A surface made mostly of loops, with acidic side chains lying among glycines and a few nonpolar and aromatic groups, poses a chemical problem: a binder must cover it while replacing the hydrogen bonds that its polar atoms make with water. The target here, a bacterial low-complexity protein, presented such a surface to an 88-residue helical minibinder. All structures and outcomes below were computed, and none was measured.

Target sequence: MHSSALQRTLTAAVLLLPLSPFVQAAPVVPLSVTPYGTPEQRLRQTGACRGCDLRGRDLSGAHLIGVDLRDADLRGAVLVGANLEGADLSGARLNRADLRRANLTNAELSGVDLRLADLSDAVVINAYAPGVRSEGIRYAGADLTGSHLIYGGGD

Starting binder sequence: DDGLTPEEREILERLEELERELSKKLMEFYREISEKMGARIAEVAAENPGLSEEEVKQIVEAEARPVINKRVGEIFKEYRESVAAALQ

Folding the sequences together gives this model.
Amino acid sequence: MHSSALQRTLTAAVLLLPLSPFVQAAPVVPLSVTPYGTPEQRLRQTGACRGCDLRGRDLSGAHLIGVDLRDADLRGAVLVGANLEGADLSGARLNRADLRRANLTNAELSGVDLRLADLSDAVVINAYAPGVRSEGIRYAGADLTGSHLIYGGGD
Amino acid sequence: DDGLTPEEREILERLEELERELSKKLMEFYREISEKMGARIAEVAAENPGLSEEEVKQIVEAEARPVINKRVGEIFKEYRESVAAALQ
């Protein structure tokens, strides 16, 4: 069954897709990069998921350097340890998101809703965050050097 | 807020513009490097069929790191010079 990534993987991916929330558990995925896959597949394969519904999804440890997540709905998403260096999260909703130990160095956070998000031990160096909403944010141990999350959180 | 003179307000507005420009340059670069890393992931995976997706991504991130650090450093250097000029 697992003889070749070209033929067998494509066939197996089609047959296994329907029942698994397969985004973080190395599931059998359909075809290589496709803009019509699940939001998680699209994000991981193309680096872009603008406006996507990623609510409650588990993206722990995800390699997301420079991804386009503008206007994405990430409410309650689990992003523990995710590498979001240079990611564009402008206008995204991250209410109650779990961002513990995430890397947001150089991220674009304009207009992001971070209310009640947990950024404990996150690295948020030089993130650009005008208009951010940050009421109730947890940030114990976070490195906020050069970021104005508290400054922009005056909603 | 009106605790500021017109000159002070102009300086603050210029600094805000420089921050926007910095963010735009960084985002352009990160989109570019993300695309290149995606192509590189496909190459490394094809060259190394025994490696997991995670291992391939880690290799590509390690390859990209010095390129990212160099270019980001250049962008921030330009930004700091512009801020210094604006504060004169």
């Amino acid at each position: 069954m697992h003889s070749s990534a070209l033929q067998r993987t494509l066939t197996a991916a089609v047959l296994l897709l329907p029942l698994s929330p397969f985004v973080q558990a190395a599931p059998v995925v359909p075809l290589s990069v496709t803009p019509y896959g699940t939001p998680e597949q699209r994000l991981r394969q193309t680096g872009a998921c603008r406006g996507c519904d990623l609510r409650g999804r588990d993206l722990s440890g995800a390699h997301l350097i420079g991804v386009d997540l503008r206007d994405a709905d990430l409410r309650g998403a689990v992003l523990v340890g995710a590498n979001l260096e240079g990611a564009d999260l402008s206008g995204a909703r991250l209410n109650r998101a779990d961002l513990r130990r995430a890397n947001l160095t150089n991220a674009e956070l304009s207009g992001v809703d971070l209310r009640l998000a947990d950024l404990s031990d996150a690295v948020v160096i030089n993130a650009y965050a005008p208009g951010v909403r940050s009421e109730g944010i947890r940030y114990a141990g976070a490195d906020l050097t050069g970021s104005h999350l508290i400054y922009g959180g005056g909603d | 807020d009106d605790g500021l003179t017109p000159e002070e307000r102009e300086i603050l507005e210029r600094l805000e513009e420089l921050e926007r420009e910095l963010s735009k340059k960084l985002m352009e670069f990160y989109r570019e490097i993300s695309e290149k890393m995606g192509a590189r992931i496909a190459e490394v995976a094809a060259e190394n069929p025994g490696l997991s997706e995670e291992e391939v991504k880690q290799i590509v991130e390690a390859e990209a790191r010095p390129v990212i650090n160099k270019r980001v450093g250049e962008i921030f250097k330009e930004y700091r010079e512009s801020v210094a000029a604006a504060l004169q």

Each design was made from, and compared with, the best one so far, called the reference. The starting binder was the first reference, and all mutations were in the binder.

Ser34→Lys sharply reduced predicted binding. On the first helix, the serine had donated or accepted a backbone hydrogen bond at target Ile65 and rested against Gly66. The variant could not be placed reliably on the target, so the lysine's contacts were unknown, but a long side chain probably lacked room so near the target backbone.

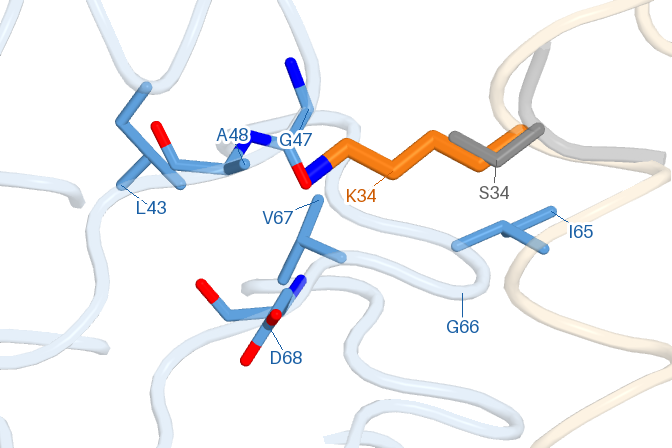
Ser34→Lys, overlaid on the reference pose near target Ile65 and Gly66, with the old side chain gray, the new one orange and target residues blue. Each close-up shows one of several predicted models, with close polar atoms joined by dashes; the text follows the consensus of the predictions, so the two can differ.

Tyr30→Asn was strongly disfavored by the calculation. The tyrosine had lain across target Ile65, Gly66, Glu85, Gly86 and Asn106, hydrogen bonding to Glu85 and Asn106. Again no dependable binding arrangement emerged. Asparagine can form hydrogen bonds, but presumably offered neither the reach nor the broad surface of the ring.

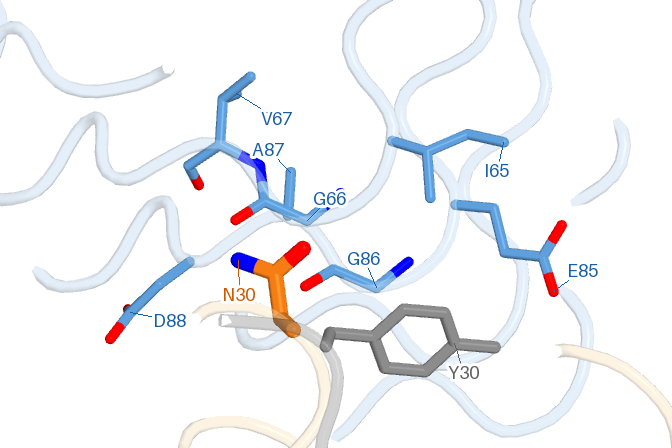
Tyr30→Asn, overlaid on the reference pose near target Ile65, Gly66, Glu85 and Gly86.

Glu19→Arg was predicted to boost binding greatly, and this design became the reference. Both side chains leaned on target Tyr128, but arginine added a hydrogen bond to the backbone of target Asn126. That bond, and perhaps a charge better suited to an acidic site, apparently outweighed the lost contact between binder Leu26 and target Asn106.

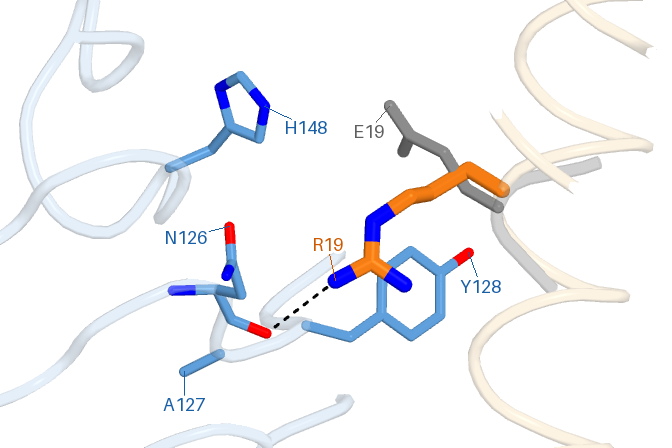
Glu19→Arg beside target Asn126, Ala127 and Tyr128.

With Lys57→Tyr, predicted binding improved, and the mutation was carried forward. Either residue at this second-helix position contacted target His63. The binder shifted, bringing its Ile33 against target Phe22 and drawing its Glu61 away from target His63 and Ile65. Removing a positive charge may have helped: the lysine had been near target Arg44 in the starting model, although not after Glu19→Arg.

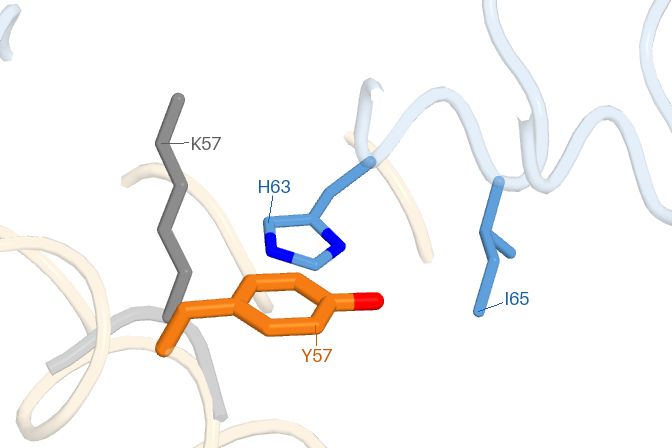
Lys57→Tyr near target His63 and Ile65, with the earlier binder overlaid on the new pose.

Asn69→Ile was expected to hurt binding and was dropped. Asparagine had only grazed target Leu17, and isoleucine found no lasting partner. The binder moved, regaining its Glu61 contacts and losing that of Ile33, but the local contacts did not explain the decline.

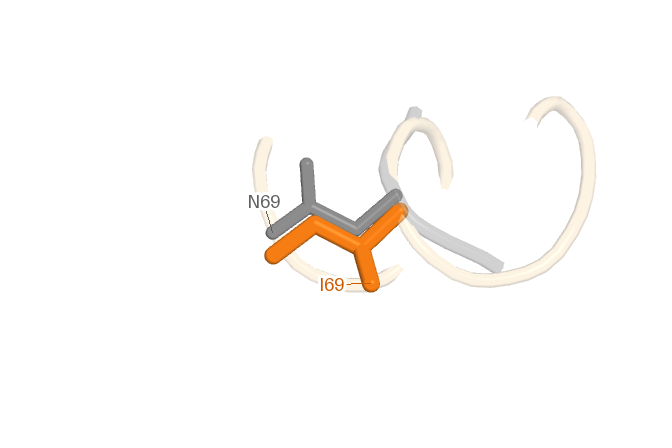
Asn69→Ile, with the earlier binder overlaid on the new pose and no target residue near enough to draw.

Met27→Ala + Glu63→Asp left predicted binding essentially unchanged, so the reference stood. Methionine had covered target Gly86, Asp88 and Glu108, whereas alanine scarcely reached Asp88. At binder position 63, faint contacts with target Pro21 and Phe22 disappeared. The methionine's packing thus seemed dispensable, unless the two mutations offset each other.

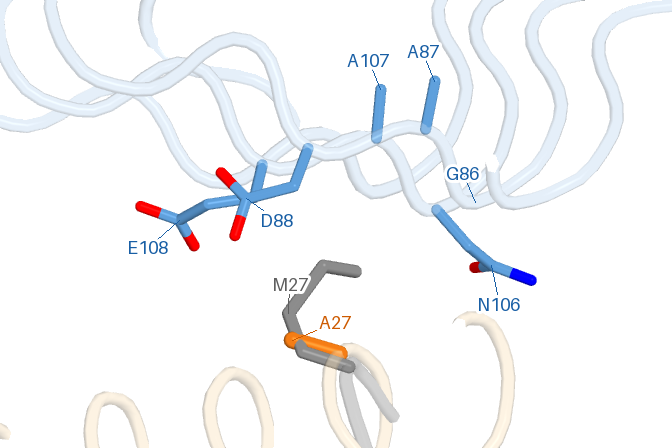
Met27→Ala opposite target Gly86, Asp88 and Glu108.

Met27→Glu was predicted to diminish binding severely. Neutral packing gave way to a carboxylate close to target Asp88, and in the shifted complex binder Ser23 lost its hydrogen bond to target Glu108. Since alanine had been tolerated, charge repulsion was a likelier cause than the absence of methionine.

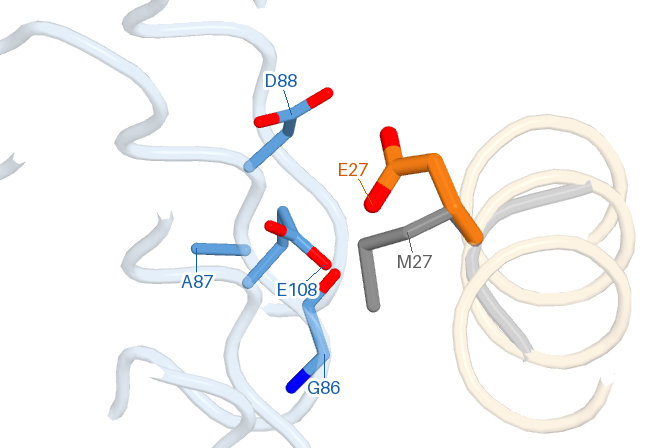
Met27→Glu near target Asp88 and Glu108, with the earlier binder overlaid on the new pose.

The calculation disfavored Ser23→Gly. Serine had hydrogen bonded to target Glu108 and touched Tyr128, while glycine maintained neither interaction. Losing the hydroxyl was a plausible cause, and the flexibility of glycine may also have loosened the helix.

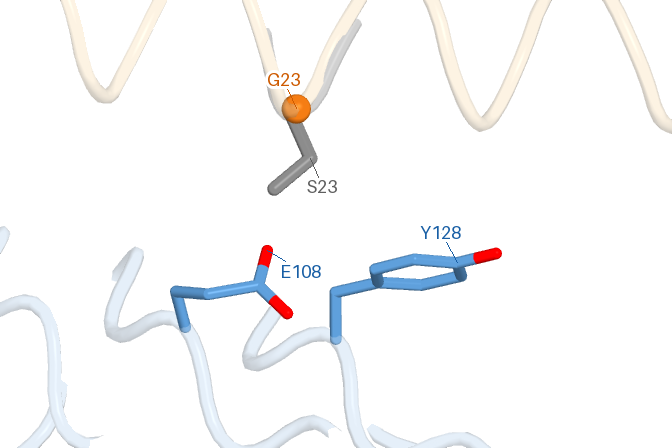
Ser23→Gly beside target Glu108 and Tyr128.

Met27→Tyr greatly reduced predicted binding. Of the methionine's target partners, tyrosine kept only Asp88, and the binder adopted a different pose. A rigid, bulky ring probably could not fit a space that had accepted both a flexible chain and a methyl group.

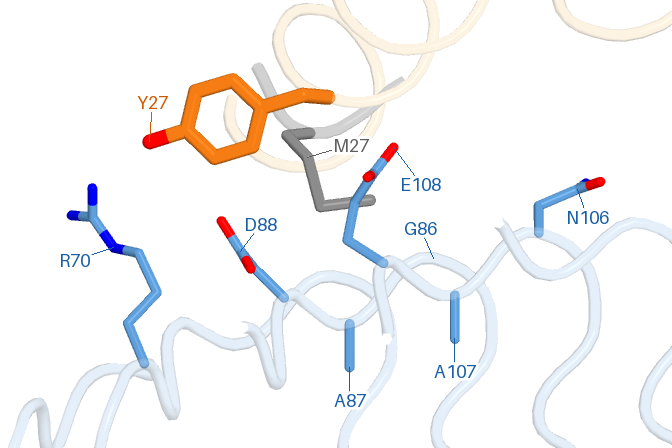
Met27→Tyr among target Arg70, Gly86, Asp88 and Glu108.

Tyr57→Asn + Glu63→Phe made little difference to predicted binding and was not retained. Asparagine preserved the contact with target His63, while phenylalanine lost the glutamate's marginal contacts and made no stable ones. Although the mutations were not separated, the result suggested that position 57 did not require an aromatic ring.

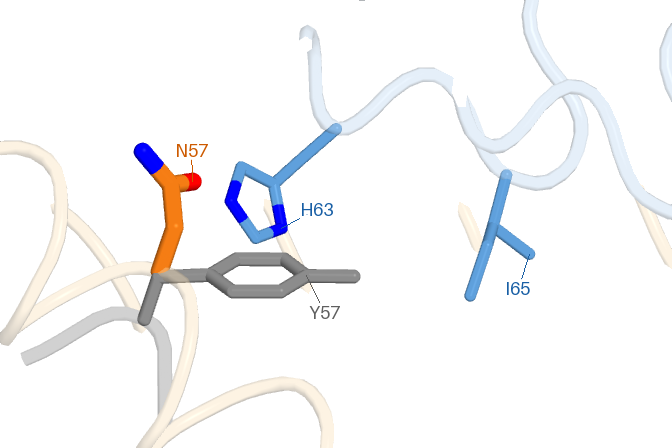
Tyr57→Asn beside target His63 and Ile65.

Phe76→Tyr was neither favored nor disfavored by the calculation. Phenylalanine had rested against target Asn106 and Asn126. Tyrosine stayed against Asn106 and hydrogen bonded to it but gave up Asn126, in what appeared to be an even exchange.

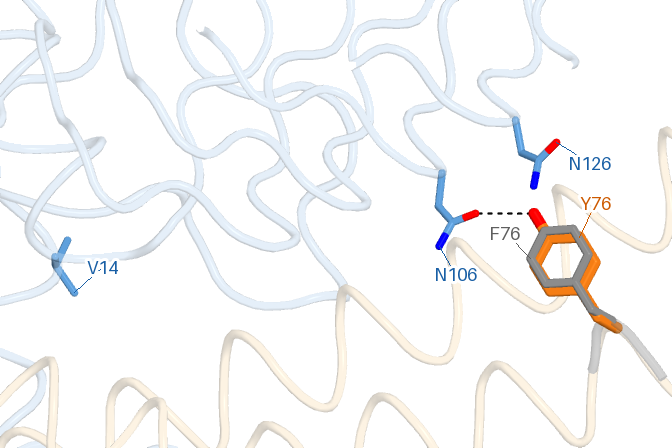
Phe76→Tyr near target Val14, Asn106 and Asn126.

After Arg80→Asp, predicted binding remained about the same. Arginine had merely brushed target Leu10, and aspartate had no persistent contact. Even a charge reversal was tolerated here, presumably because the position lay at the margin of the interface.

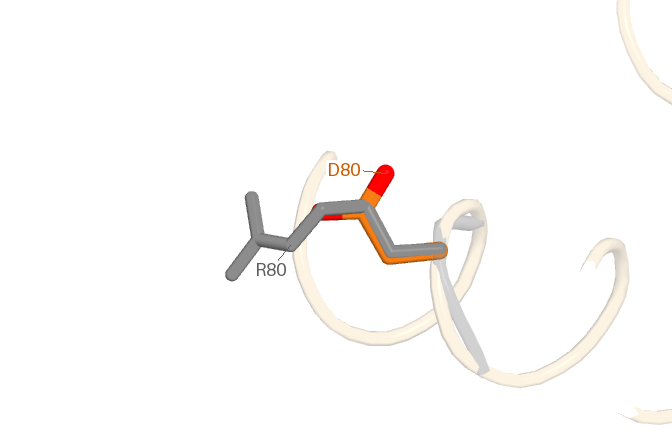
Arg80→Asp, with the earlier binder overlaid on the new pose and no target residue within drawing range.

Lys36→Arg was expected neither to help nor to hurt. The lysine's contact with target Val23 vanished, and arginine established no replacement, which implied that the contact had contributed little.

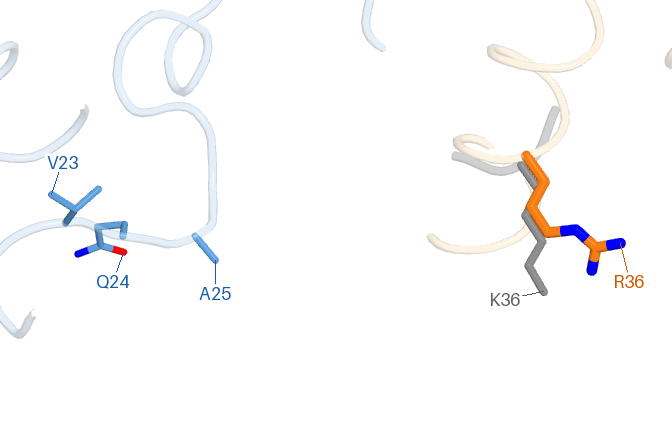
Lys36→Arg near target Val23, Gln24 and Ala25.

Phe76→Ile had no appreciable effect on predicted binding, and the reference again stayed. The smaller side chain only skimmed target Asn106 and Asn126, so the ring's closer packing against them appeared unnecessary.

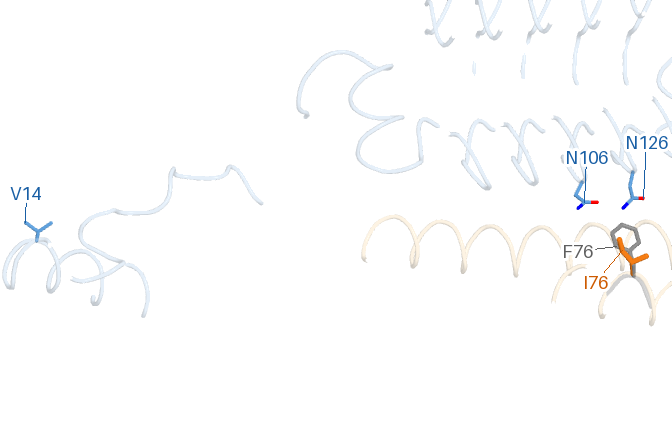
Phe76→Ile near target Val14, Asn106 and Asn126.

Glu28→Pro + Phe76→Gln improved predicted binding, and both mutations entered the reference. Glutamine replaced the ring's packing with a hydrogen bond to target Asn106. Position 28 had no consistent target contact before or after, but proline can bend a helix. In the shifted pose, nearby binder Arg31 gained hydrogen bonds to the backbone of target Thr46 and Gly47, while binder Ser23 and Ile33 left target Tyr128 and Phe22, respectively. The new polar contacts may have produced the gain, but neither mutation could be credited alone.

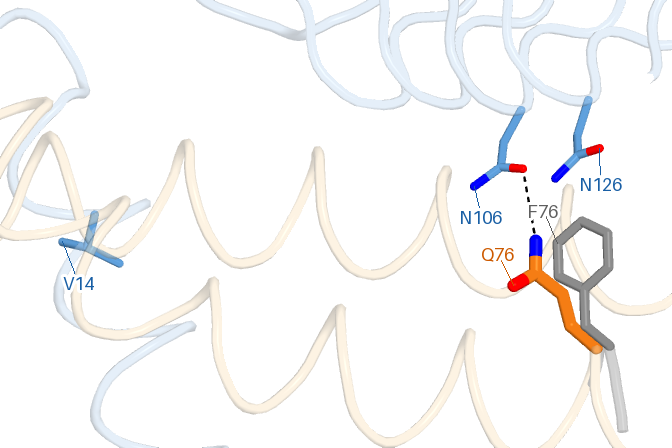
Phe76→Gln near target Val14, Asn106 and Asn126.

Tyr57→Lys was predicted to diminish binding, so tyrosine was kept. Lysine still contacted target His63 but placed its positive charge near target Arg44. Binder Glu61 recovered its contacts with target His63 and Ile65 without making up the loss. Repulsion was consistent with lysine faring worse than tyrosine in both backgrounds, and with the apparent tolerance of neutral asparagine.

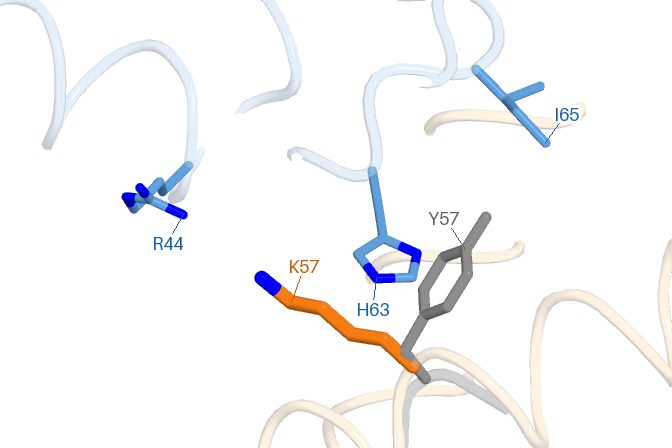
Tyr57→Lys beside target Arg44, His63 and Ile65.

Ile68→Tyr was heavily disfavored by the calculation. Isoleucine had made glancing contact with target Glu85, and tyrosine touched Glu85 and Ile65 just as lightly, while binder Leu26 returned to target Asn106. These contacts did not account for so large a loss.

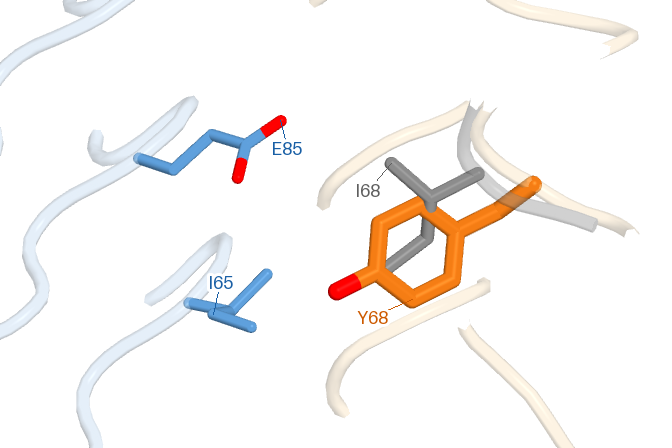
Ile68→Tyr near target Ile65 and Glu85, with the earlier binder overlaid on the new pose.

The best design of the series carried Glu19→Arg + Glu28→Pro + Lys57→Tyr + Phe76→Gln. It ranked far above the starting binder in predicted binding, and its interface was modelled with confidence.

Final binder sequence: DDGLTPEEREILERLEELRRELSKKLMPFYREISEKMGARIAEVAAENPGLSEEEVYQIVEAEARPVINKRVGEIQKEYRESVAAALQ

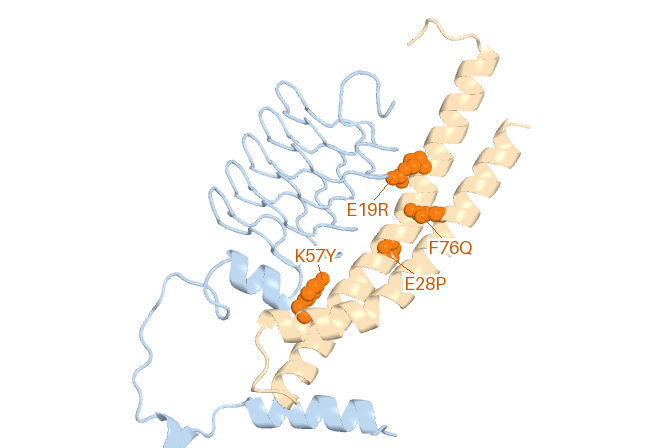
The whole final complex, with the target pale blue, the binder pale orange and side chains that differ from the start shown as orange spheres.

Against this target, the predictions favored a binder whose first helix combined close packing with hydrogen bonds to the loops. Binder Tyr30 supplied a broad ring that bonded to target Glu85 and Asn106, and small hydroxyl side chains at binder positions 23 and 34 engaged target Glu108 and the Ile65 backbone. Arginines at binder positions 19 and 31 reached further backbone groups, with Arg19 giving the largest predicted gain and joining binder Glu16 and Arg20 around target Tyr128. Binder position 27 accommodated methionine or, in a paired mutation, alanine.

On the second helix, the preferred model placed Glu54 and a neutral residue 57 against target His63, paired binder Arg65 with target Glu85, and offered Gln76 to target Asn106. Position 76 was permissive, however, and glutamine was favored only as tested, together with Pro28. The predictions argued against putting like charges near target Asp88 or Arg44, introducing tyrosine at binder position 27 or 68, lysine at 34 or isoleucine at 69, and trimming away the hydroxyl of Ser23 or the ring of Tyr30.